Side-chain swaps in a minibinder against Leptospira nitrogen regulatory protein P-II

The target is nitrogen regulatory protein P-II from Leptospira, or a domain of it: MIMKLEKAKLITIIADEALQDRLVAELKSANVKGYTISEAKGEGINHSHLSSWEGKNIRLESLVSEGKALKIFQIISEKYLEKYPMVIFMNDVDVIRKERFN

The starting design is an 89-residue minibinder: SEPILRALRAALDELEELAAEGDLLRQVLLPVYKNPGDEEPRAFVKVFYAGPSPEEATLKAIVYYKDGRREEAQAKTREEAVEKVAALL

Structure prediction before any mutation:
């Protein structure tokens, strides 16, 4: 098996968990196939999460093409960022994929 | 108890008013106390509309406990939401 590195974008959204279903739907509307959700804690997103147990933020991550990443940024910017405390950003990443050899 | 249920109904009224104005992305966080005058809640209840779109939205409640446990309930109607949350508390 030969290791092959492929370029991708890692999209990250940090938001209140109440937005989870809508944000997942937005990813699906951009034809994103997979995503990961984890708990996020922090300061500066909003004040409703002053302790670890009074509610949760989510960290929603997905590996996507650049075209899908830009589409997601446009959707989130237009529908969410001006109204709700949240963060979206992307990183360039290398992804390892297994390939079969003849 | 009755004060917690009254607060829950008020929270649901607020969400319905916001939904009537087109805002289905808001949430209400409700502290629940064991005794009147306690400084710290025994639980928090978060109430919001869940679902992928406004047309498919349902009421969802999440109960958070200090030990990290959480419980969830979903309902199509206000009264169902009250009943399910009351059963969790």
């Amino acid at each position: 098996m030969i290791m092959k590195l492929e370029k991708a974008k890692l999209i990250t959204i940090i938001a209140d968990e109440a937005l989870q279903d809508r944000l997942v739907a937005e990813l699906k509307s951009a034809n994103v196939k997979g995503y990961t959700i984890s708990e996020a804690k922090g300061e500066g997103i909003n004040h409703s999460h002053l302790s670890s147990w009074e509610g949760k933020n989510i960290r929603l991550e997905s590996l996507v093409s650049e075209g899908k990443a830009l589409k997601i940024f446009q959707i989130i910017s237009e529908k969410y960022l001006e109204k709700y405390p949240m963060v979206i950003f992307m990183n360039d990443v290398d992804v390892i994929r297994k390939e079969r050899f003849n | 108890s009755e004060p917690i249920l009254r607060a829950l109904r008020a929270a649901l009224d607020e969400l319905e008013e916001l939904a009537a104005e087109g805002d289905l992305l808001r949430q209400v966080l409700l502290p629940v106390y064991k005794n009147p005058g306690d400084e710290e809640p025994r639980a928090f209840v978060k109430v919001f509309y869940a679902g992928p779109s406004p047309e498919e939205a349902t009421l969802k409640a999440i109960v958070y406990y200090k030990d990290g446990r959480r419980e969830e309930a979903q309902a199509k109607t206000r009264e169902e939401a009250v009943e399910k949350v009351a059963a969790l508390l």

The site has a charged stretch, where target D16, E17, D21 and R22 flank the nonpolar A18 and L19. Target Y80 and Y84 offer an aromatic surface, and a target loop presents W53, E54 and K56. Every structure here, and every gain, loss or lack of effect, is a computational estimate rather than a measurement. Each mutant is made from the running best, initially the starting design, and compared with it.

1. The swap F48->V changes a residue on the binder's second strand whose ring rests against target A18. It is predicted to be deleterious, and F48 stays. The mutant has no reliable modelled pose, but valine is probably too short to cover the small alanine side chain.

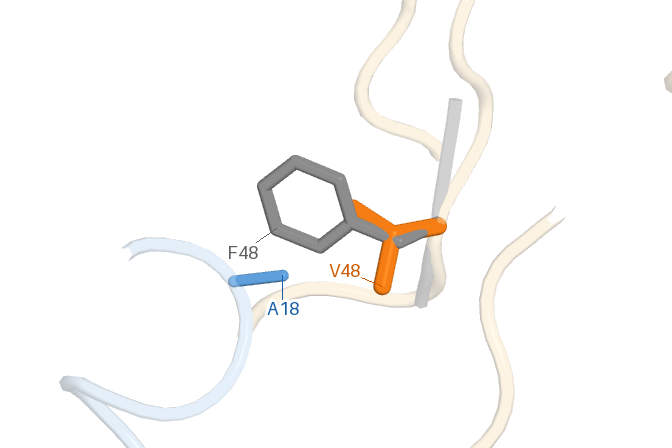
Binder F48->V beside target A18, with the old side chain in gray, the new one in orange and the target residue in blue. Each close-up shows one of several predicted models, with close polar atoms joined by dashes; only those that persist from model to model count as bonds in the text.

2. E40->D shortens an acidic binder loop residue that lies against target W53. The mutant is a poorer predicted binder and is set aside. Its contacts are uncertain. Since the charge is conserved, the cost may come from reduced reach or altered loop geometry.

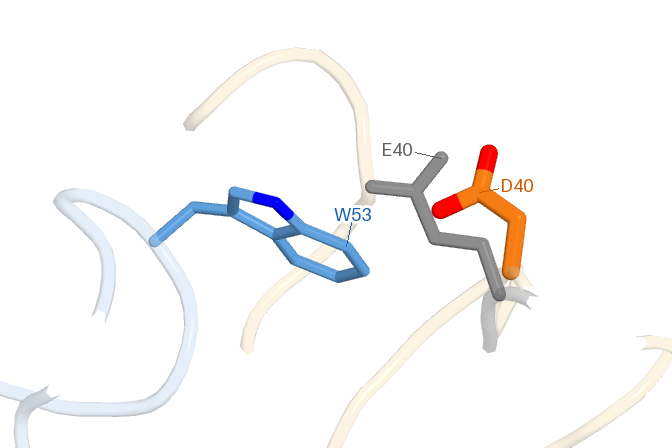
Binder E40->D near target W53, with the mutant laid onto the earlier design's pose.

3. P54->D replaces a binder loop proline in contact with target R22. This swap is predicted to be beneficial and enters the running best. The aspartate forms a salt bridge with R22, which likely explains the gain: proline can touch an arginine but cannot complement its charge.

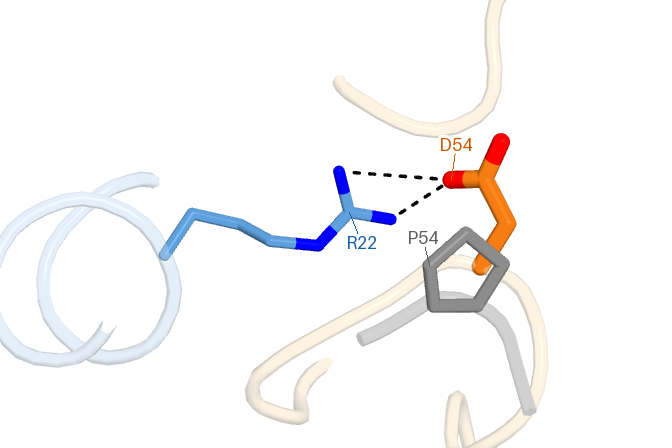
Binder P54->D beside target R22.

4. F44->R puts a charge on the binder's second strand, where phenylalanine meets target L50, W53 and E54. The predicted effect is neutral, so F44 remains. Arginine still lies against W53 and E54 and adds a salt bridge to E54, but it loses L50, and binder L29 no longer touches E54. These gains and losses may roughly cancel.

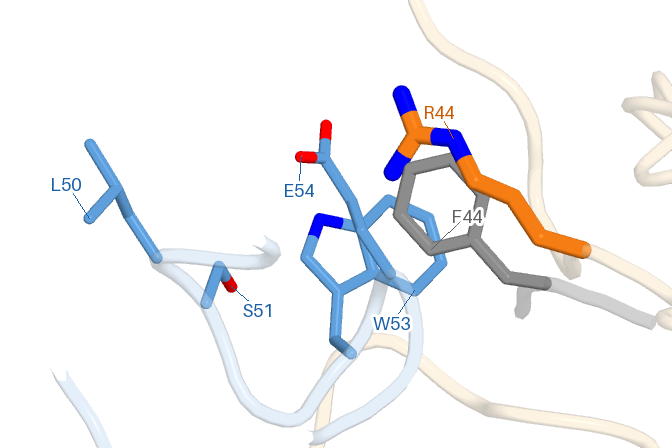
Binder F44->R among target L50, S51, W53 and E54.

5. L24->A/F44->I/P52->R combines a swap at binder F44, which faces target L50, W53 and E54, with two in binder loops. L24 only grazes target R22, and P52 lightly brushes target D21, R22 and A25. Together the swaps are predicted to be deleterious, and none is kept. No dependable pose emerges. Isoleucine may cover W53 less well than a flat ring does, but its effect cannot be separated from the others.

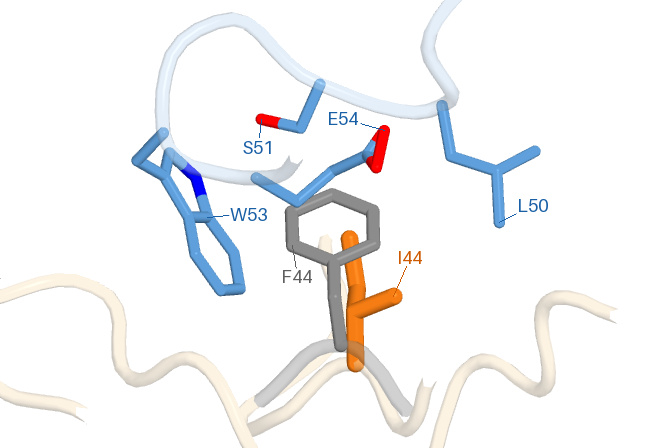
Binder F44->I among target L50, S51, W53 and E54.

6. G51->Q adds a side chain to a binder loop glycine that makes backbone hydrogen bonds to target D21 and R22. The result is a far poorer predicted binder, and G51 stays. The mutant cannot be placed with confidence. Glycine plausibly permits a backbone shape or a close approach that glutamine cannot match.

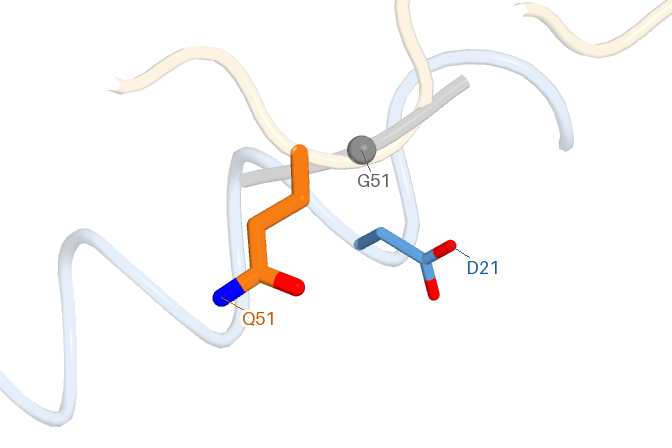
Binder G51->Q beside target D21.

7. In the same binder loop, S53->Y replaces a serine that has only slight contact with target R22. The swap is predicted to be strongly deleterious and is dropped. With no trustworthy pose, the cause is conjecture, though a bulky ring could crowd the loop where it meets the target helix.

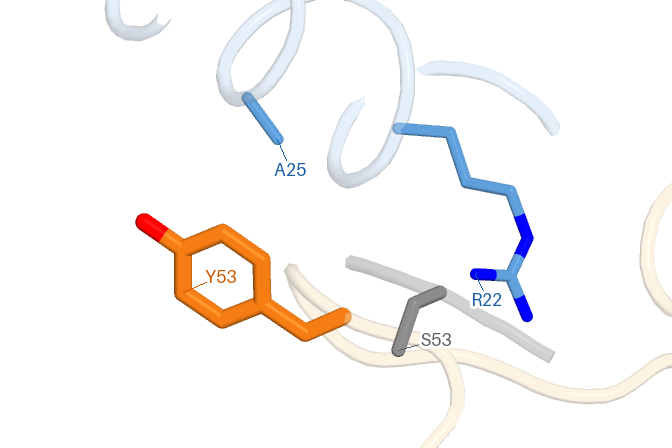
Binder S53->Y near target R22 and A25.

8. L24->M/P52->E/Y64->I alters two marginal loop contacts, binder L24 near target R22 and binder P52 near target D21, R22 and A25. It also replaces Y64 on the binder's third strand, which hydrogen-bonds to target E17 and lies against E17, E54 and G55. This mutant is a far better predicted binder, and all three swaps join the running best. Binder E52 rests against target A25 and K28 and forms a salt bridge with K28. Binder I64 contacts target W53, while M24 remains marginal. Binder K46 and F48 also come to rest against target E17. The new charge pair and the repacking may both help, but no single swap can be credited.

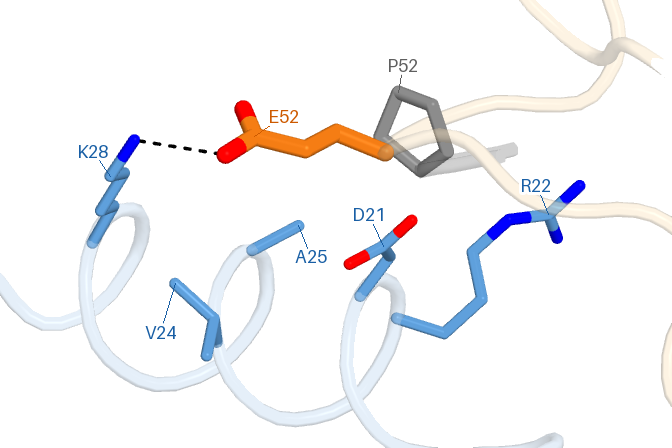
Binder P52->E with target D21, R22, V24, A25 and K28.

9. K46->A trims a lysine on the binder's second strand that forms salt bridges with target D16 and E17. The predicted effect is strongly deleterious, so K46 is retained. Although the mutant's pose is unresolved, a likely cause is that two adjacent acids lose a positive partner.

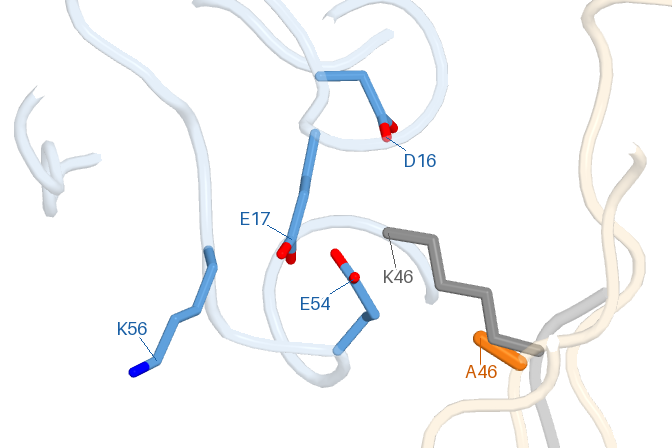
Binder K46->A with target D16, E17, E54 and K56.

10. F44->R/F48->Y/E52->P changes binder F44, here against target S51, W53 and E54; binder F48, against target E17 and A18; and binder E52, which touches target A25 and pairs with K28. The combination is predicted to be neutral and is not carried forward. R44 again bridges to target E54, Y48 keeps the phenylalanine's contacts, and P52 gives up the K28 salt bridge. Either that bridge contributes little or the other swaps make up for its loss.

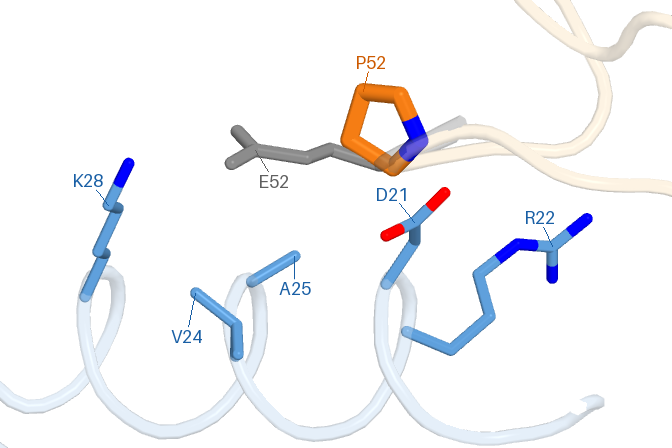
Binder E52->P with target D21, R22, V24, A25 and K28.

11. Q27->P replaces a binder loop glutamine that sits against target A18. The mutant is a better predicted binder and becomes the running best. Proline keeps the A18 contact, while binder L25 regains a contact with target L19 and binder R26 gains a hydrogen bond to the backbone of target K83. Proline restricts the backbone, so it may hold these neighbours in a favorable position.

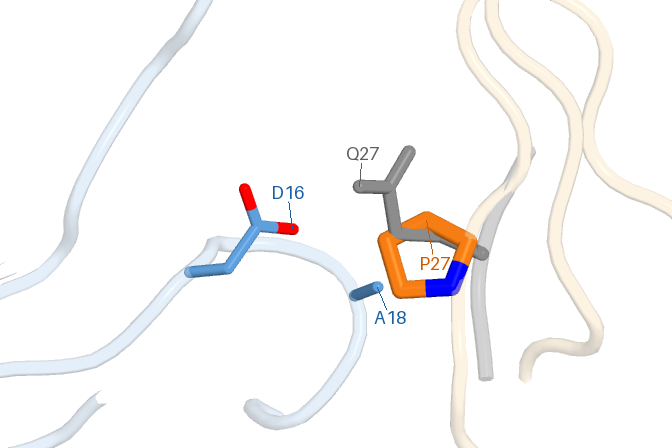
Binder Q27->P near target D16 and A18.

12. R26->L/E52->D/K66->M changes three binder loop residues. R26 hydrogen-bonds to the target K83 backbone and lies along target Y84, E52 meets target A25 and K28, and K66 leans on target W53. The set is predicted to be strongly deleterious, leaving the running best unchanged. There is no credible pose to inspect. Leucine cannot make arginine's side-chain hydrogen bond, aspartate has less reach than glutamate, and methionine removes a charge, so any of them could contribute.

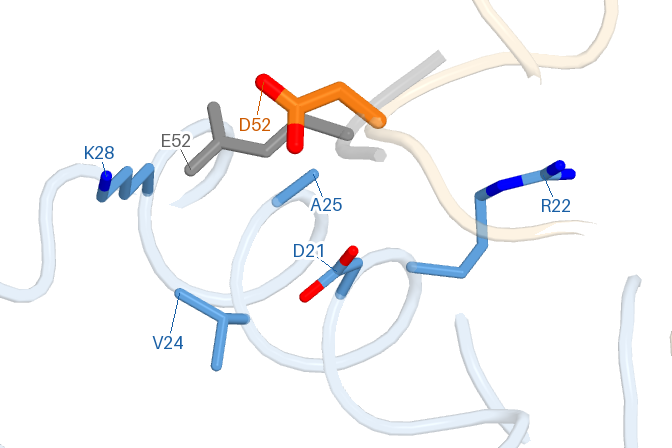
Binder E52->D with target D21, R22, V24, A25 and K28.

13. A50->I enlarges a residue on the binder's second strand that just reaches target D21. Predicted binding is about the same, and A50 stays. Isoleucine makes equally slight contact, suggesting that the added bulk finds nothing useful to cover.

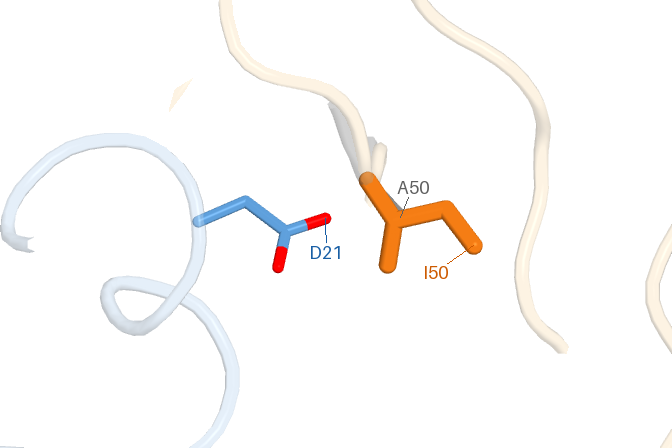
Binder A50->I beside target D21.

14. S53->T adds a methyl group to the binder loop serine, which now makes a backbone hydrogen bond to target R22. This swap is predicted to be neutral and is not adopted. Threonine keeps that bond, and binder E52 gains a backbone hydrogen bond to R22 without evident benefit. Taken with the tyrosine mutant, this suggests that the position accommodates small side chains.

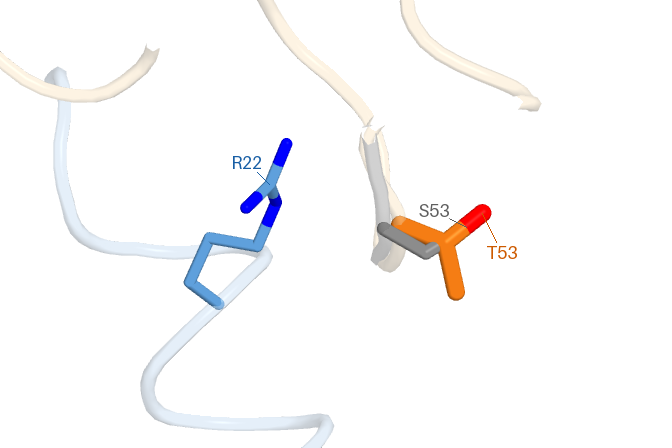
Binder S53->T beside target R22.

15. K46->Q puts an uncharged polar residue in place of the binder lysine that pairs with target D16 and E17. The mutant is a far poorer predicted binder, so lysine stays. Glutamine hydrogen-bonds to D16, but the salt bridges are gone, as is some packing against target L19, L50 and Y84. Since alanine also fares badly here, the positive charge is probably what matters.

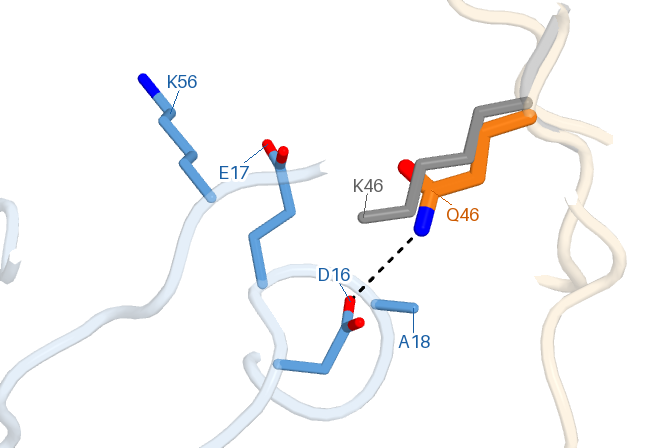
Binder K46->Q with target D16, E17, A18 and K56.

16. K46->A/F48->A/R70->Y changes three binder residues around target E17. K46 pairs with target D16 and E17, F48 covers target E17 and A18, and R70, on the fourth strand, pairs with E17 while lying against the like-charged target K56. The combination is predicted to be strongly deleterious and is discarded. Its binding mode is uncertain. K46->A alone carries a large predicted penalty, so this mutant says little about the other two swaps.

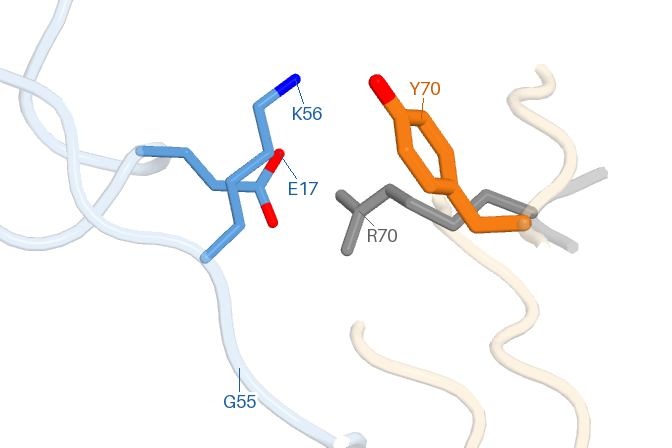
Binder R70->Y near target E17, G55 and K56, with the mutant laid onto the earlier design's pose.

The best design overall is mutant 11, which carries L24->M/Q27->P/P52->E/P54->D/Y64->I. It is a far better predicted binder than the start, and its interface is modelled with confidence.

Its sequence is: SEPILRALRAALDELEELAAEGDMLRPVLLPVYKNPGDEEPRAFVKVFYAGESDEEATLKAIVIYKDGRREEAQAKTREEAVEKVAALL

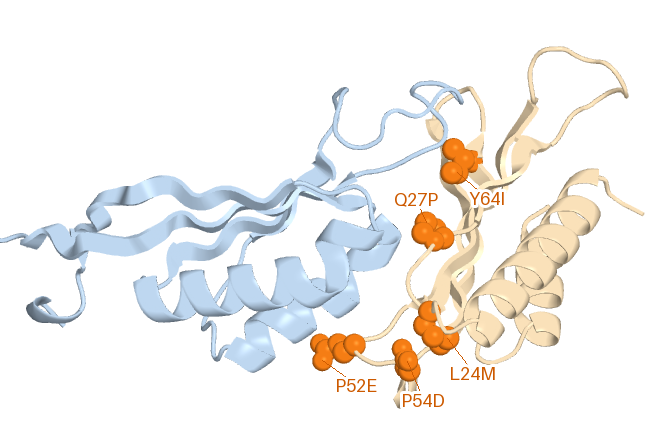
The whole final complex, with the target in pale blue, the binder in pale orange and the side chains that differ from the start as orange spheres.

Against this target, the predictions favor complementary charges along the charged stretch. The clearest cases are a lysine at binder position 46, facing target D16 and E17, and an aspartate at 54, facing target R22. Binder R70 also pairs with target E17, and binder E52 with target K28, although neither is tested alone. E52 is favored as part of a set with M24 and I64.

Around these charges, the predictions favor side chains large enough to cover the target surface. Binder position 48 suits an aromatic ring over target E17 and A18, and position 44 accepts phenylalanine or arginine against target W53 and E54. Binder P41, I64 and K66 also contact W53, and glutamate is preferred to aspartate at 40. In the binder's loops, glycine is favored at 51, serine or threonine at 53, and proline at 27, close to where D23, L25 and R26 meet target Y84.

The swaps to avoid, on these predictions, are those that remove the charge at binder position 46, shorten the side chain at 40 or 48, or put a large one at 51 or 53. An added contact is not enough by itself, since a new salt bridge or hydrogen bond can leave predicted binding unchanged.